The target is a Uma2 family endonuclease from Pseudomonadota.

Target sequence: MSTSALLEPSATPALAVQPTIPTRHRWSVSEFQRMGETGFFDPESRLELIEGELFEMAPIGTFHASIVDILNRQFGRALEDSALVRIQNPIVLGGHTEPQPDLTLLRVRSYFEEHPHAEDVLLLVEVSDSTVQYDREIKLPLYARHAIPEVWLVIVPQRCIEVYRIPQPEYGDYQTRLHAREGVLAPVLLPRVEIRLDELFIY

Starting nanobody (VHH), numbered sequentially along the chain: QVQLVESGGGLVQAEGSLRLSCLVSGDNFRLYTKGWYRQAPGKQREFVARIYVNGDTDYADSVRGRFTISKDNSKKTLYLQMGSLQPEDTAVYYCRLAYAIEYWGQGTQVTVSS

Co-folded model of the target and the binder:
């Protein structure tokens, strides 16, 4: 029998917390979706829910949009029926995160009833022009913590793709990091789906 | 190859409790989204509860507040604690893991008598 009942760090500090100090509300995905469905948000706002906090995304520039267009065309030709392409539409990562990746390749199923979850993602692509640091420091660890199998960060100013594979959710990182500037790149889970980088980086 | 073995089902009286277990063989237990589904005779399989890689949980409205999903990474085991059971909870309960590909167990029968 333990005799140190007066000093239980995990239980006693929680009971002694000062209840008059406000705490930040951590928005759930269901709350976020309900607010969107009822028209609460400005329809022109581009919002993401990240670990319970709302982020407003900057407008999309012409290089960013063009890269997404080219990727969509190349994936559309290569995929046939092996996966679905989602462009700038939400995915759900746990109960408190709903980002809008620039492009995802998803396992084939119906998504009429709910947005895709992490388990549905075969590849996630973010196109980074002015947001490279945010994507590396915030988005990438987020995706790793939710076990997204493979992430491509397309670094527009550097004309390369940073490829992240083998997520380590406990550390918020990926075991493998590659740089791709030339030649052909394919996702590990879709090895026949090839992207030609000389047709992507045409600027 | 991943194999899933459910256990803990059985016959219980209304308002009773059961705890289901799903033992997972193979690597990558930590990477799966894990869940429980159920299928009553003549009905479609329906979602019961889910636990995400980060530990967040989600429940069907019909079981919220009565069922608790949990996991033990070291034992590679997924659990479903079922309380306040009603005859409507009678079904075969299936363990599910998903990480780009989904795996299902063979199911365990839960029968709640009135």
């Amino acid at each position: 029998m333990s005799t140190s009942a007066l000093l239980e760090p995990s239980a006693t500090p929680a009971l002694a917390v000062q209840p008059t100090i406000p705490t930040r509300h951590r928005w759930s995905v269901s709350e976020f979706q309900r607010m969107g469905e009822t028209g609460f948000f400005d329809p022109e706002s581009r919002l993401e829910l990240i670990e319970g906090e709302l982020f407003e995304m900057a407008p999309i520039g012409t290089f960013h949009a063009s890269i997404v267009d080219i990727l969509n065309r190349q994936f559309g030709r290569a995929l046939e029926d092996s996966a679905l392409v989602r462009i700038q539409n939400p995915i759900v990562l746990g109960g408190h995160t709903e980002p809008q990746p620039d492009l995802t390749l998803l396992r084939v199923r119906s998504y009429f009833e709910e947005h895709p979850h992490a388990e549905d993602v075969l590849l996630l692509v973010e196109v980074s022009d002015s947001t490279v640091q945010y994507d590396r420091e915030i988005k990438l660890p987020l995706y790793a913590r939710h076990a997204i199998p493979e992430v491509w960060l397309v670094i527009v100013p550097q004309r390369c793709i940073e490829v992240y594979r083998i997520p380590q959710p406990e550390y918020g990182d990926y075991q493998t990091r590659l740089h791709a500037r030339e030649g052909v790149l394919a996702p590990v889970l879709l090895p026949r789906v090839e992207i030609r980088l000389d047709e992507l980086f045409i600027y | 190859q991943v194999q899933l073995v459910e256990s803990g089902g059985g016959l219980v009286q209304a308002e009773g409790s059961l705890r289901l277990s799903c033992l997972v063989s193979g690597d990558n237990f930590r990477l799966y989204t894990k869940g429980w589904y159920r299928q009553a005779p003549g009905k479609q399989r329906e979602f019961v509860a889910r636990i995400y890689v980060n530990g967040d949980t989600d429940y069907a409205d019909s079981v919220r507040g009565r069922f608790t999903i949990s996991k033990d990474n070291s034992k590679k085991t997924l659990y479903l604690q079922m309380g306040s059971l009603q005859p409507e909870d009678t079904a075969v309960y299936y363990c599910r893991l998903a990480y780009a590909i989904e795996y299902w167990g063979q199911g365990t029968q839960v029968t709640v008598s009135s």

All structures and effects described here come from computational prediction of the complex, and none has been measured.

Mutant 1 carries R50Y, in the binder's CDR2. Predicted binding is far weaker than for the starting design, which remains the template. R50 hydrogen-bonds to target H117, whereas with tyrosine the nanobody cannot be placed reliably on the target. A rigid, neutral ring may be a poor substitute for a flexible, charged side chain here.

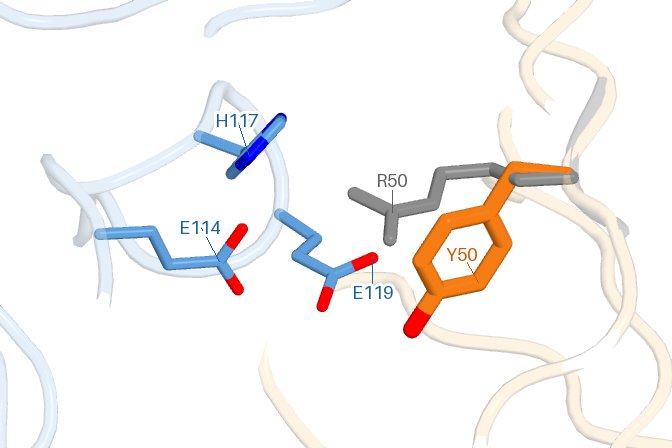
R50Y overlaid on the template's pose, with the old side chain in gray, the new one in orange, and target E114, H117 and E119 in blue. Only one of the repeated predictions is pictured each time, with dashes for its possible hydrogen bonds; the text counts only contacts that most of the models share.

Mutant 2 combines L31M in CDR1 with R50F and Y52F in CDR2, and predicted affinity falls steeply. In the template, L31 rests against target P169, R50 and Y52 both hydrogen-bond to target H117, and the Y52 ring lies against target G94 and H117. The mutant has no dependable binding mode. Another aromatic ring at position 50 is a plausible cause, but the three effects cannot be separated.

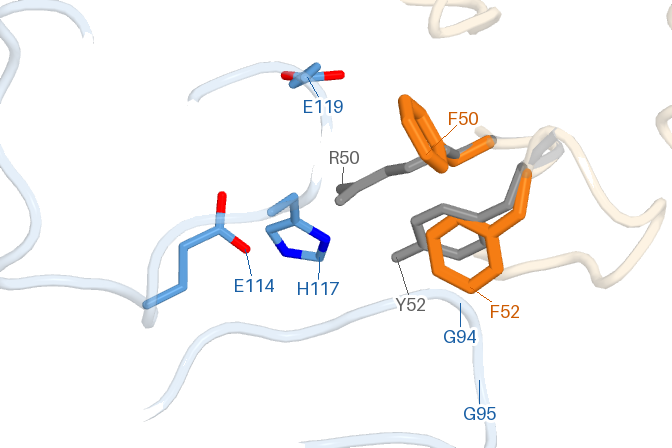
Y52F and R50F superimposed on the template's pose, with target G94, G95, E114, H117 and E119.

Mutant 3 pairs Y52F with D56E, both in CDR2. Predicted binding is stronger, and this becomes the template. F52 keeps the ring contacts with target G94 and H117, although the hydrogen bonds to H117 from binder positions 50 and 52 both disappear. E56 retains the aspartate's hydrogen bonds to target H96 and the G95 backbone, shifts its packing from target G94 and G95 to H96, and gains a salt bridge with target R26. The extra methylene probably brings the carboxylate within reach of that arginine, though neither mutation is tested alone.

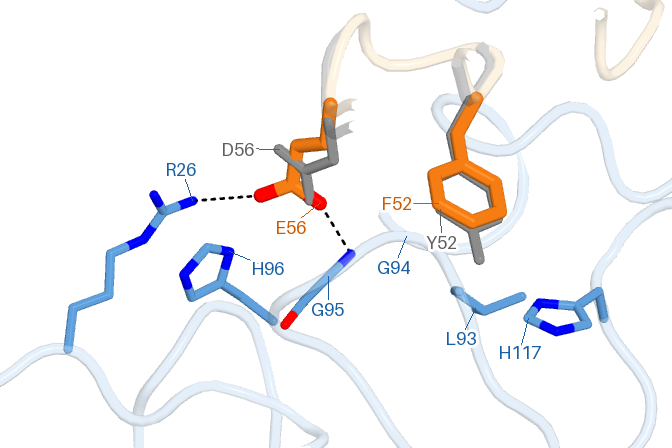
D56E and Y52F beside target R26, G94, G95, H96 and H117.

Mutant 4 introduces R30H in CDR1 and F52S and E56H in CDR2. The result is a large drop in predicted affinity, so the template stays. R30 only grazes target Q168, P169 and E170 in this template, but the other two positions have more to lose. Serine removes the ring that covers target G94 and H117, and histidine removes the negative charge that pairs with target R26. Those losses are likely contributors, though the modelled complex is too uncertain to show new contacts.

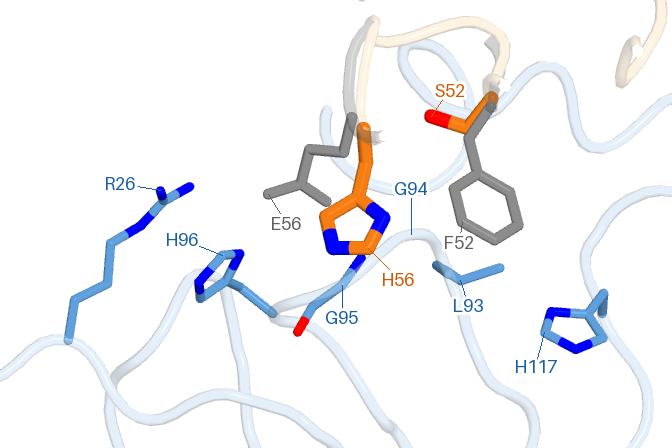
E56H and F52S placed on the template's pose, near target R26, G94, G95, H96 and H117.

Mutant 5 makes one change in CDR3, Y99W. Predicted affinity rises, and the mutation is carried forward. Y99 sits against target A147 and P149. W99 still touches P149, extends to target P167, and hydrogen-bonds to the backbone of target A147. The indole seems well suited to this patch, offering a broad face to the prolines and an NH to the main chain. The gain comes despite the loss of a salt bridge between binder R50 and target E114.

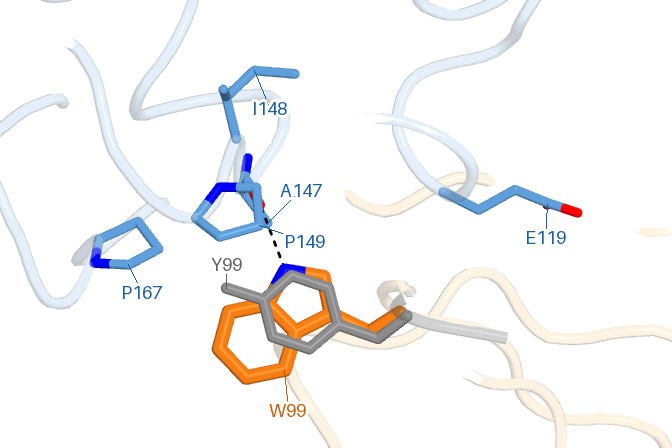
Y99W with target A147, I148, P149 and P167.

With R30F and L31A in CDR1 and V53Y in CDR2, mutant 6 is predicted to bind much more weakly and is set aside. In the current template, R30 forms a salt bridge with target E170, L31 contacts target A147 and P169, and V53 nestles against target H146, A147 and P169. No trustworthy arrangement emerges for the mutant. It removes a charge, shrinks one hydrophobic side chain and enlarges another on the same patch, and any of these could be responsible.

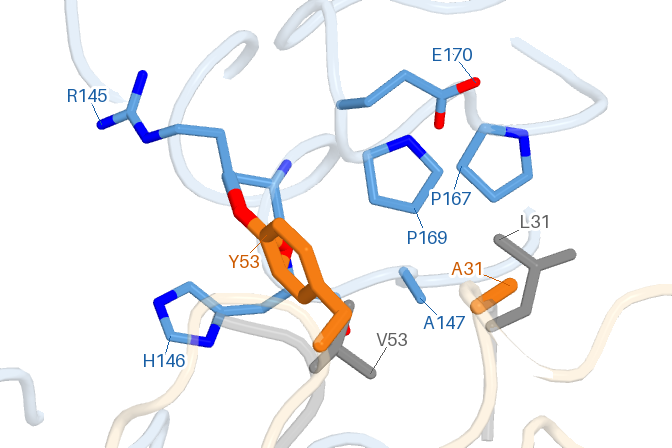
V53Y and L31A next to target H146, A147, P167 and P169.

Mutant 7 is V53I, in CDR2. Predicted affinity falls sharply, and valine stays. I53 still meets target H146 and P169 but loses target A147, while binder R50 picks up a salt bridge with target E114 and a contact with target H117. These changes do not readily explain so large a loss. One possibility is that the site fits valine too closely to accept another carbon.

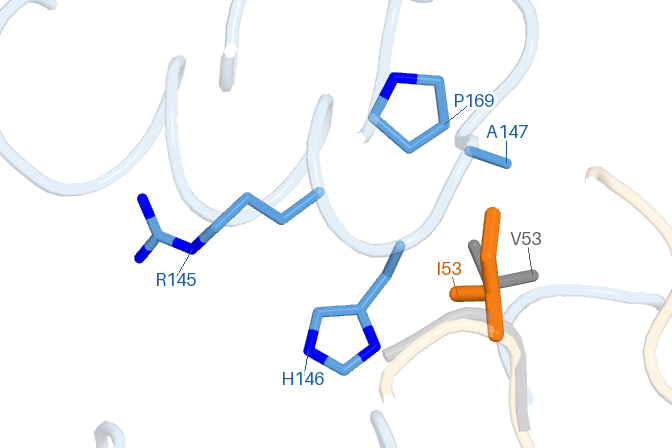
V53I among target R145, H146, A147 and P169.

In mutant 8, the CDR3 mutation R96G makes predicted binding far weaker. R96 forms a salt bridge with target E119, but also lies close to the like charge of target R107. Glycine removes both interactions, and the prediction no longer settles on a credible complex. The attraction apparently outweighs the repulsion, and glycine may also loosen the base of the loop. The template keeps R96.

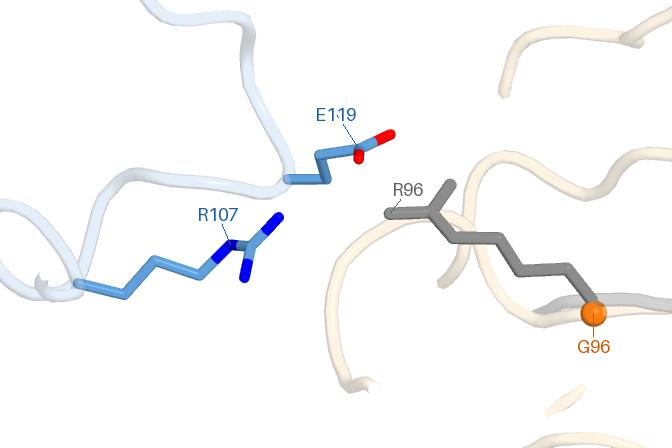
R96G overlaid on the template's pose, with target R107 and E119.

Mutant 9 carries L31D in CDR1. Much of the predicted affinity is lost, and the mutation is dropped. Leucine lies against target A147 and P169, while the aspartate version cannot be positioned with any certainty. A carboxylate would have to shed water against this nonpolar surface with no countercharge in return, which probably accounts for the loss.

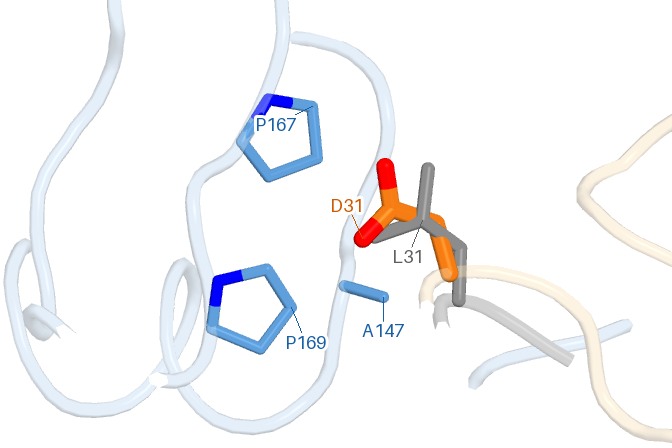
L31D beside target A147, P167 and P169.

Mutant 10 joins R30Y in CDR1 to A98I in CDR3. Predicted binding is weaker, and neither is kept. Y30 leans on target P169 in place of the arginine's salt bridge with target E170. A98 touches only target E119, whereas I98 also reaches target R107. Elsewhere, binder T33 gains a hydrogen bond to target E119, and binder R50 gains salt bridges with target E114 and E119. However, binder L31, F52 and V53 lose contact with target A147, G94 and H146, respectively. The new polar contacts do not appear to make up for what is lost.

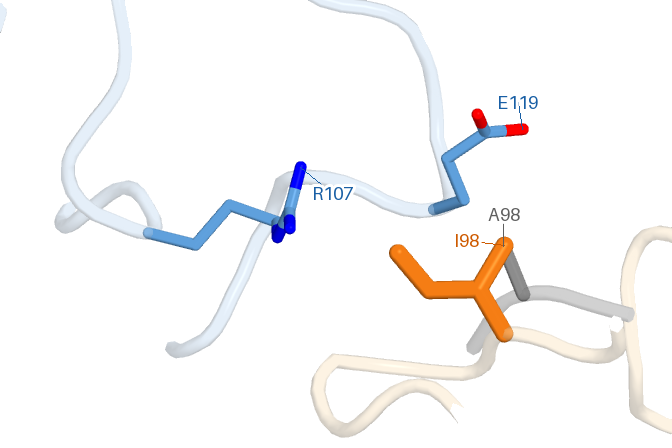
A98I with target R107 and E119.

Mutant 11 changes only that CDR3 position, with A98L. Predicted affinity falls, leaving the template unchanged. Like isoleucine, leucine adds target R107 to the alanine's contact with target E119, and binder T33 and R50 gain the same polar contacts as in mutant 10. Binder F52 again parts from target G94 and binder V53 from target H146, and binder E56 loses its salt bridge with target R26. The shared pattern suggests that bulk at position 98 shifts the nanobody and partly unseats CDR2.

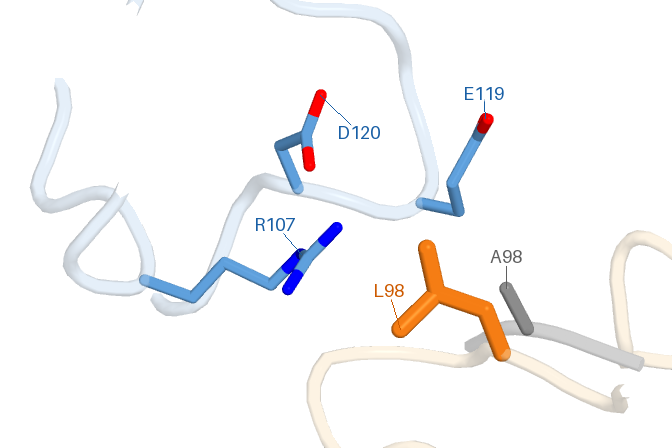
A98L near target R107, E119 and D120.

Mutant 12 alters each loop, with T33P in CDR1, E56D in CDR2 and A100P in CDR3. Binding is predicted to be far weaker, and all three are discarded. In the template, T33 touches target E119, A100 makes a backbone-to-backbone hydrogen bond with that same residue, and E56 pairs with target R26. Without a reliable structure for the mutant, the explanation rests on chemistry. Proline has no backbone NH and restricts loop shape, so either proline could disrupt the hold on E119, while the shorter aspartate may fall short of R26.

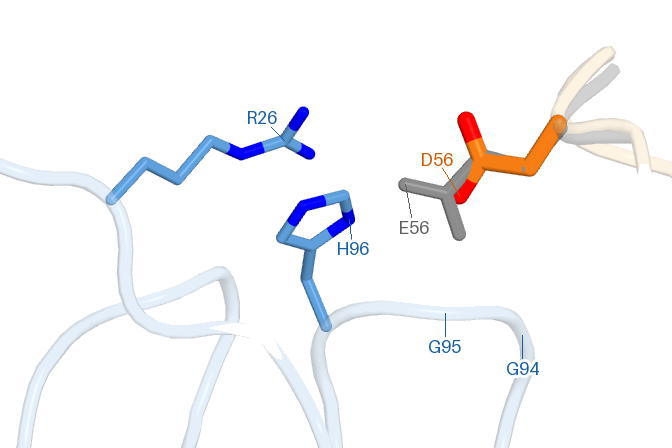
E56D superimposed on the template's pose, with target R26, G94, G95 and H96.

R96F and A98G, both in CDR3, make up mutant 13. Predicted affinity drops a long way, and the template stands. R96 and A98 both engage target E119, by a salt bridge and by packing respectively, and the placement of their replacements is unresolved. As with R96G, losing the positive charge goes with a large decline, although the glycine at position 98 may contribute too.

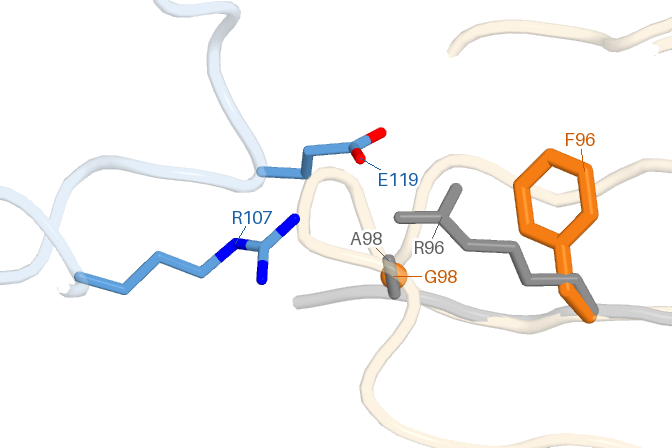
R96F and A98G placed on the template's pose, beside target R107 and E119.

Mutant 14 has N54S in CDR2, which weakens predicted binding. N54 rests against target H146, while S54 only brushes target R145 and H146. Serine is also polar but seems too short to maintain the contact, and asparagine is retained.

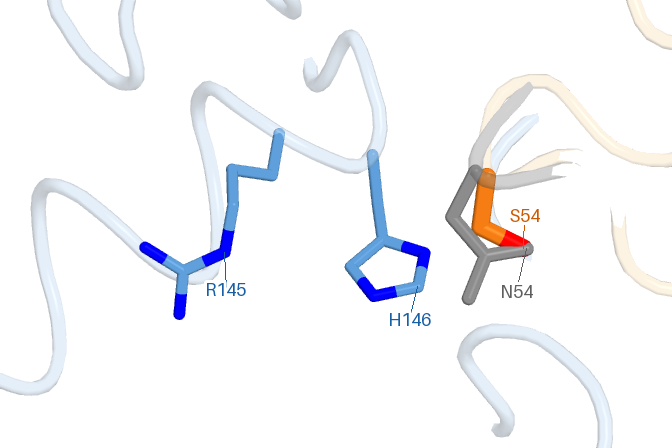
N54S with target R145 and H146.

For mutant 15, V53S in CDR2, predicted affinity is far lower than the template's. Valine's packing against target H146, A147 and P169 gives way to marginal contact with target R145, H146 and A147, and the neighbouring binder residue N54 loses its hold on H146. Taken with V53I, this suggests that the site needs both the hydrophobicity and the size of valine, which stays.

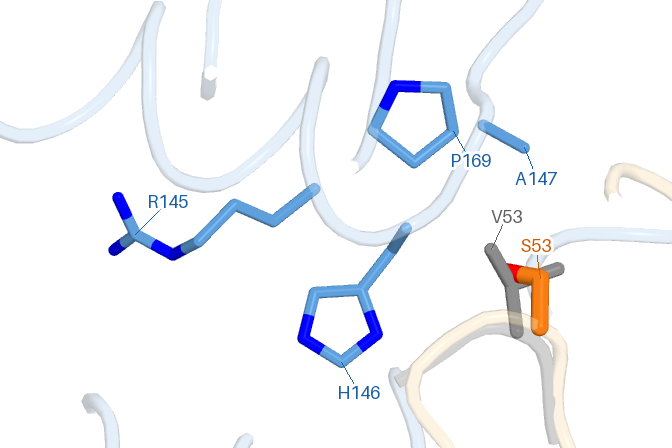
V53S among target R145, H146, A147 and P169.

Mutant 16 combines R30N in CDR1 with A100V and E102D in CDR3. Predicted affinity rises, and all three enter the template. N30 replaces the salt bridge to target E170 with a hydrogen bond. V100 preserves the backbone hydrogen bond with target E119 and adds hydrophobic contacts with target L122 and L189. D102 forms a salt bridge with target R107, which E102 makes in the starting design but has all but lost in the outgoing template. Binder T33 also gains a hydrogen bond to target E119. The added packing and restored charge pair are plausible sources of the gain, but no single mutation can be credited.

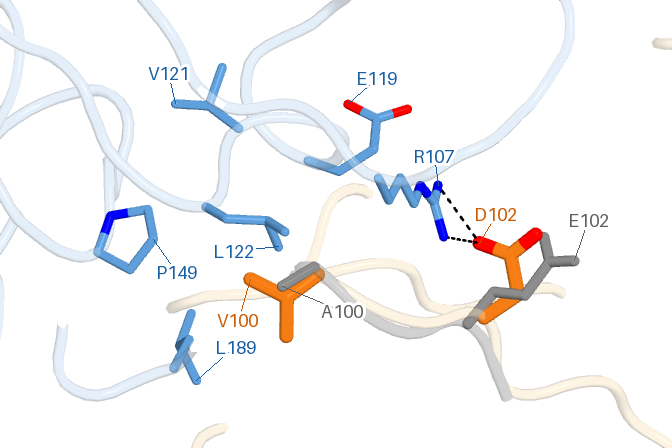
A100V and E102D with target R107, E119, L122 and L189.

Mutant 17 applies the CDR2 mutation R50Y to this new template. Predicted binding is weaker, so arginine is kept. R50 now only skims target E114 and H117, and Y50 makes little more than a glancing contact with target E119. The cost seems to be indirect, as binder T33 stops packing against target E119 and binder F52 against target H117. A ring that disturbs its neighbours would also fit the results for mutants 1 and 2.

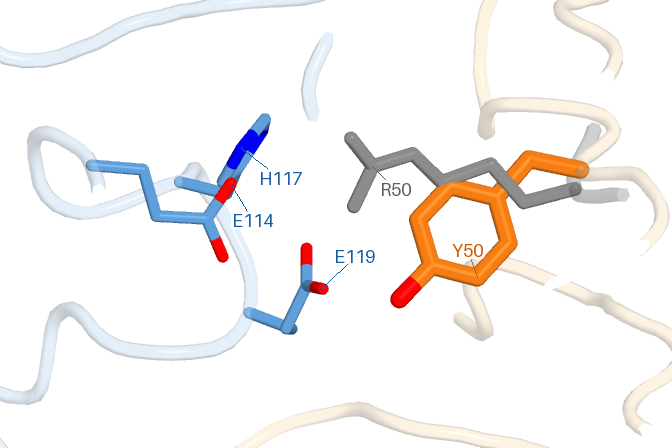
R50Y beside target E114, H117 and E119.

The best design overall is mutant 16, which carries R30N, Y52F, D56E, Y99W, A100V and E102D. Its predicted binding is far stronger than that of the starting design, and its interface is modelled with confidence.

Final sequence: QVQLVESGGGLVQAEGSLRLSCLVSGDNFNLYTKGWYRQAPGKQREFVARIFVNGETDYADSVRGRFTISKDNSKKTLYLQMGSLQPEDTAVYYCRLAWVIDYWGQGTQVTVSS

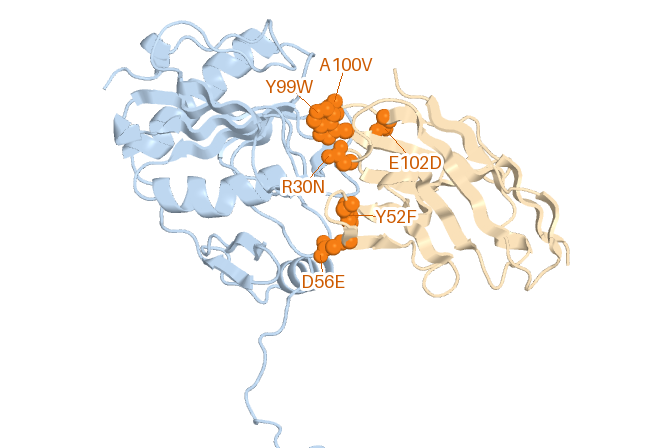
The whole final complex, with the target in pale blue, the binder in pale orange, and the side chains that differ from the start as orange spheres.

The predictions favor a binder that surrounds target E119, with a salt bridge from R96, a hydrogen bond from T33, a small side chain at position 98 and a backbone hydrogen bond from position 100. They also favor closely fitted hydrophobic residues: L31 and V53 against target A147 and P169, and tryptophan at position 99 against target P149 and P167. Beside these, N54 supplies a contact with target H146 that serine does not sustain.

Other preferences emerge only in combination. These are a phenylalanine at binder position 52 against target G94 and H117, a glutamate at 56 long enough to reach target R26, a valine at 100 against target L122 and L189, and an aspartate at 102 paired with target R107. In that company, a neutral hydrogen-bonding residue at position 30 is enough to engage target E170.

The changes to avoid in the binder, according to the predictions, are an aromatic ring at position 50, a negative charge at 31, a larger or more polar residue at 53, loss of the arginine at 96, and bulk at 98. Prolines at 33 and 100 are suspect, though never tested alone. New salt bridges do not ensure higher predicted affinity when they come with a loss of packing in CDR1 or CDR2.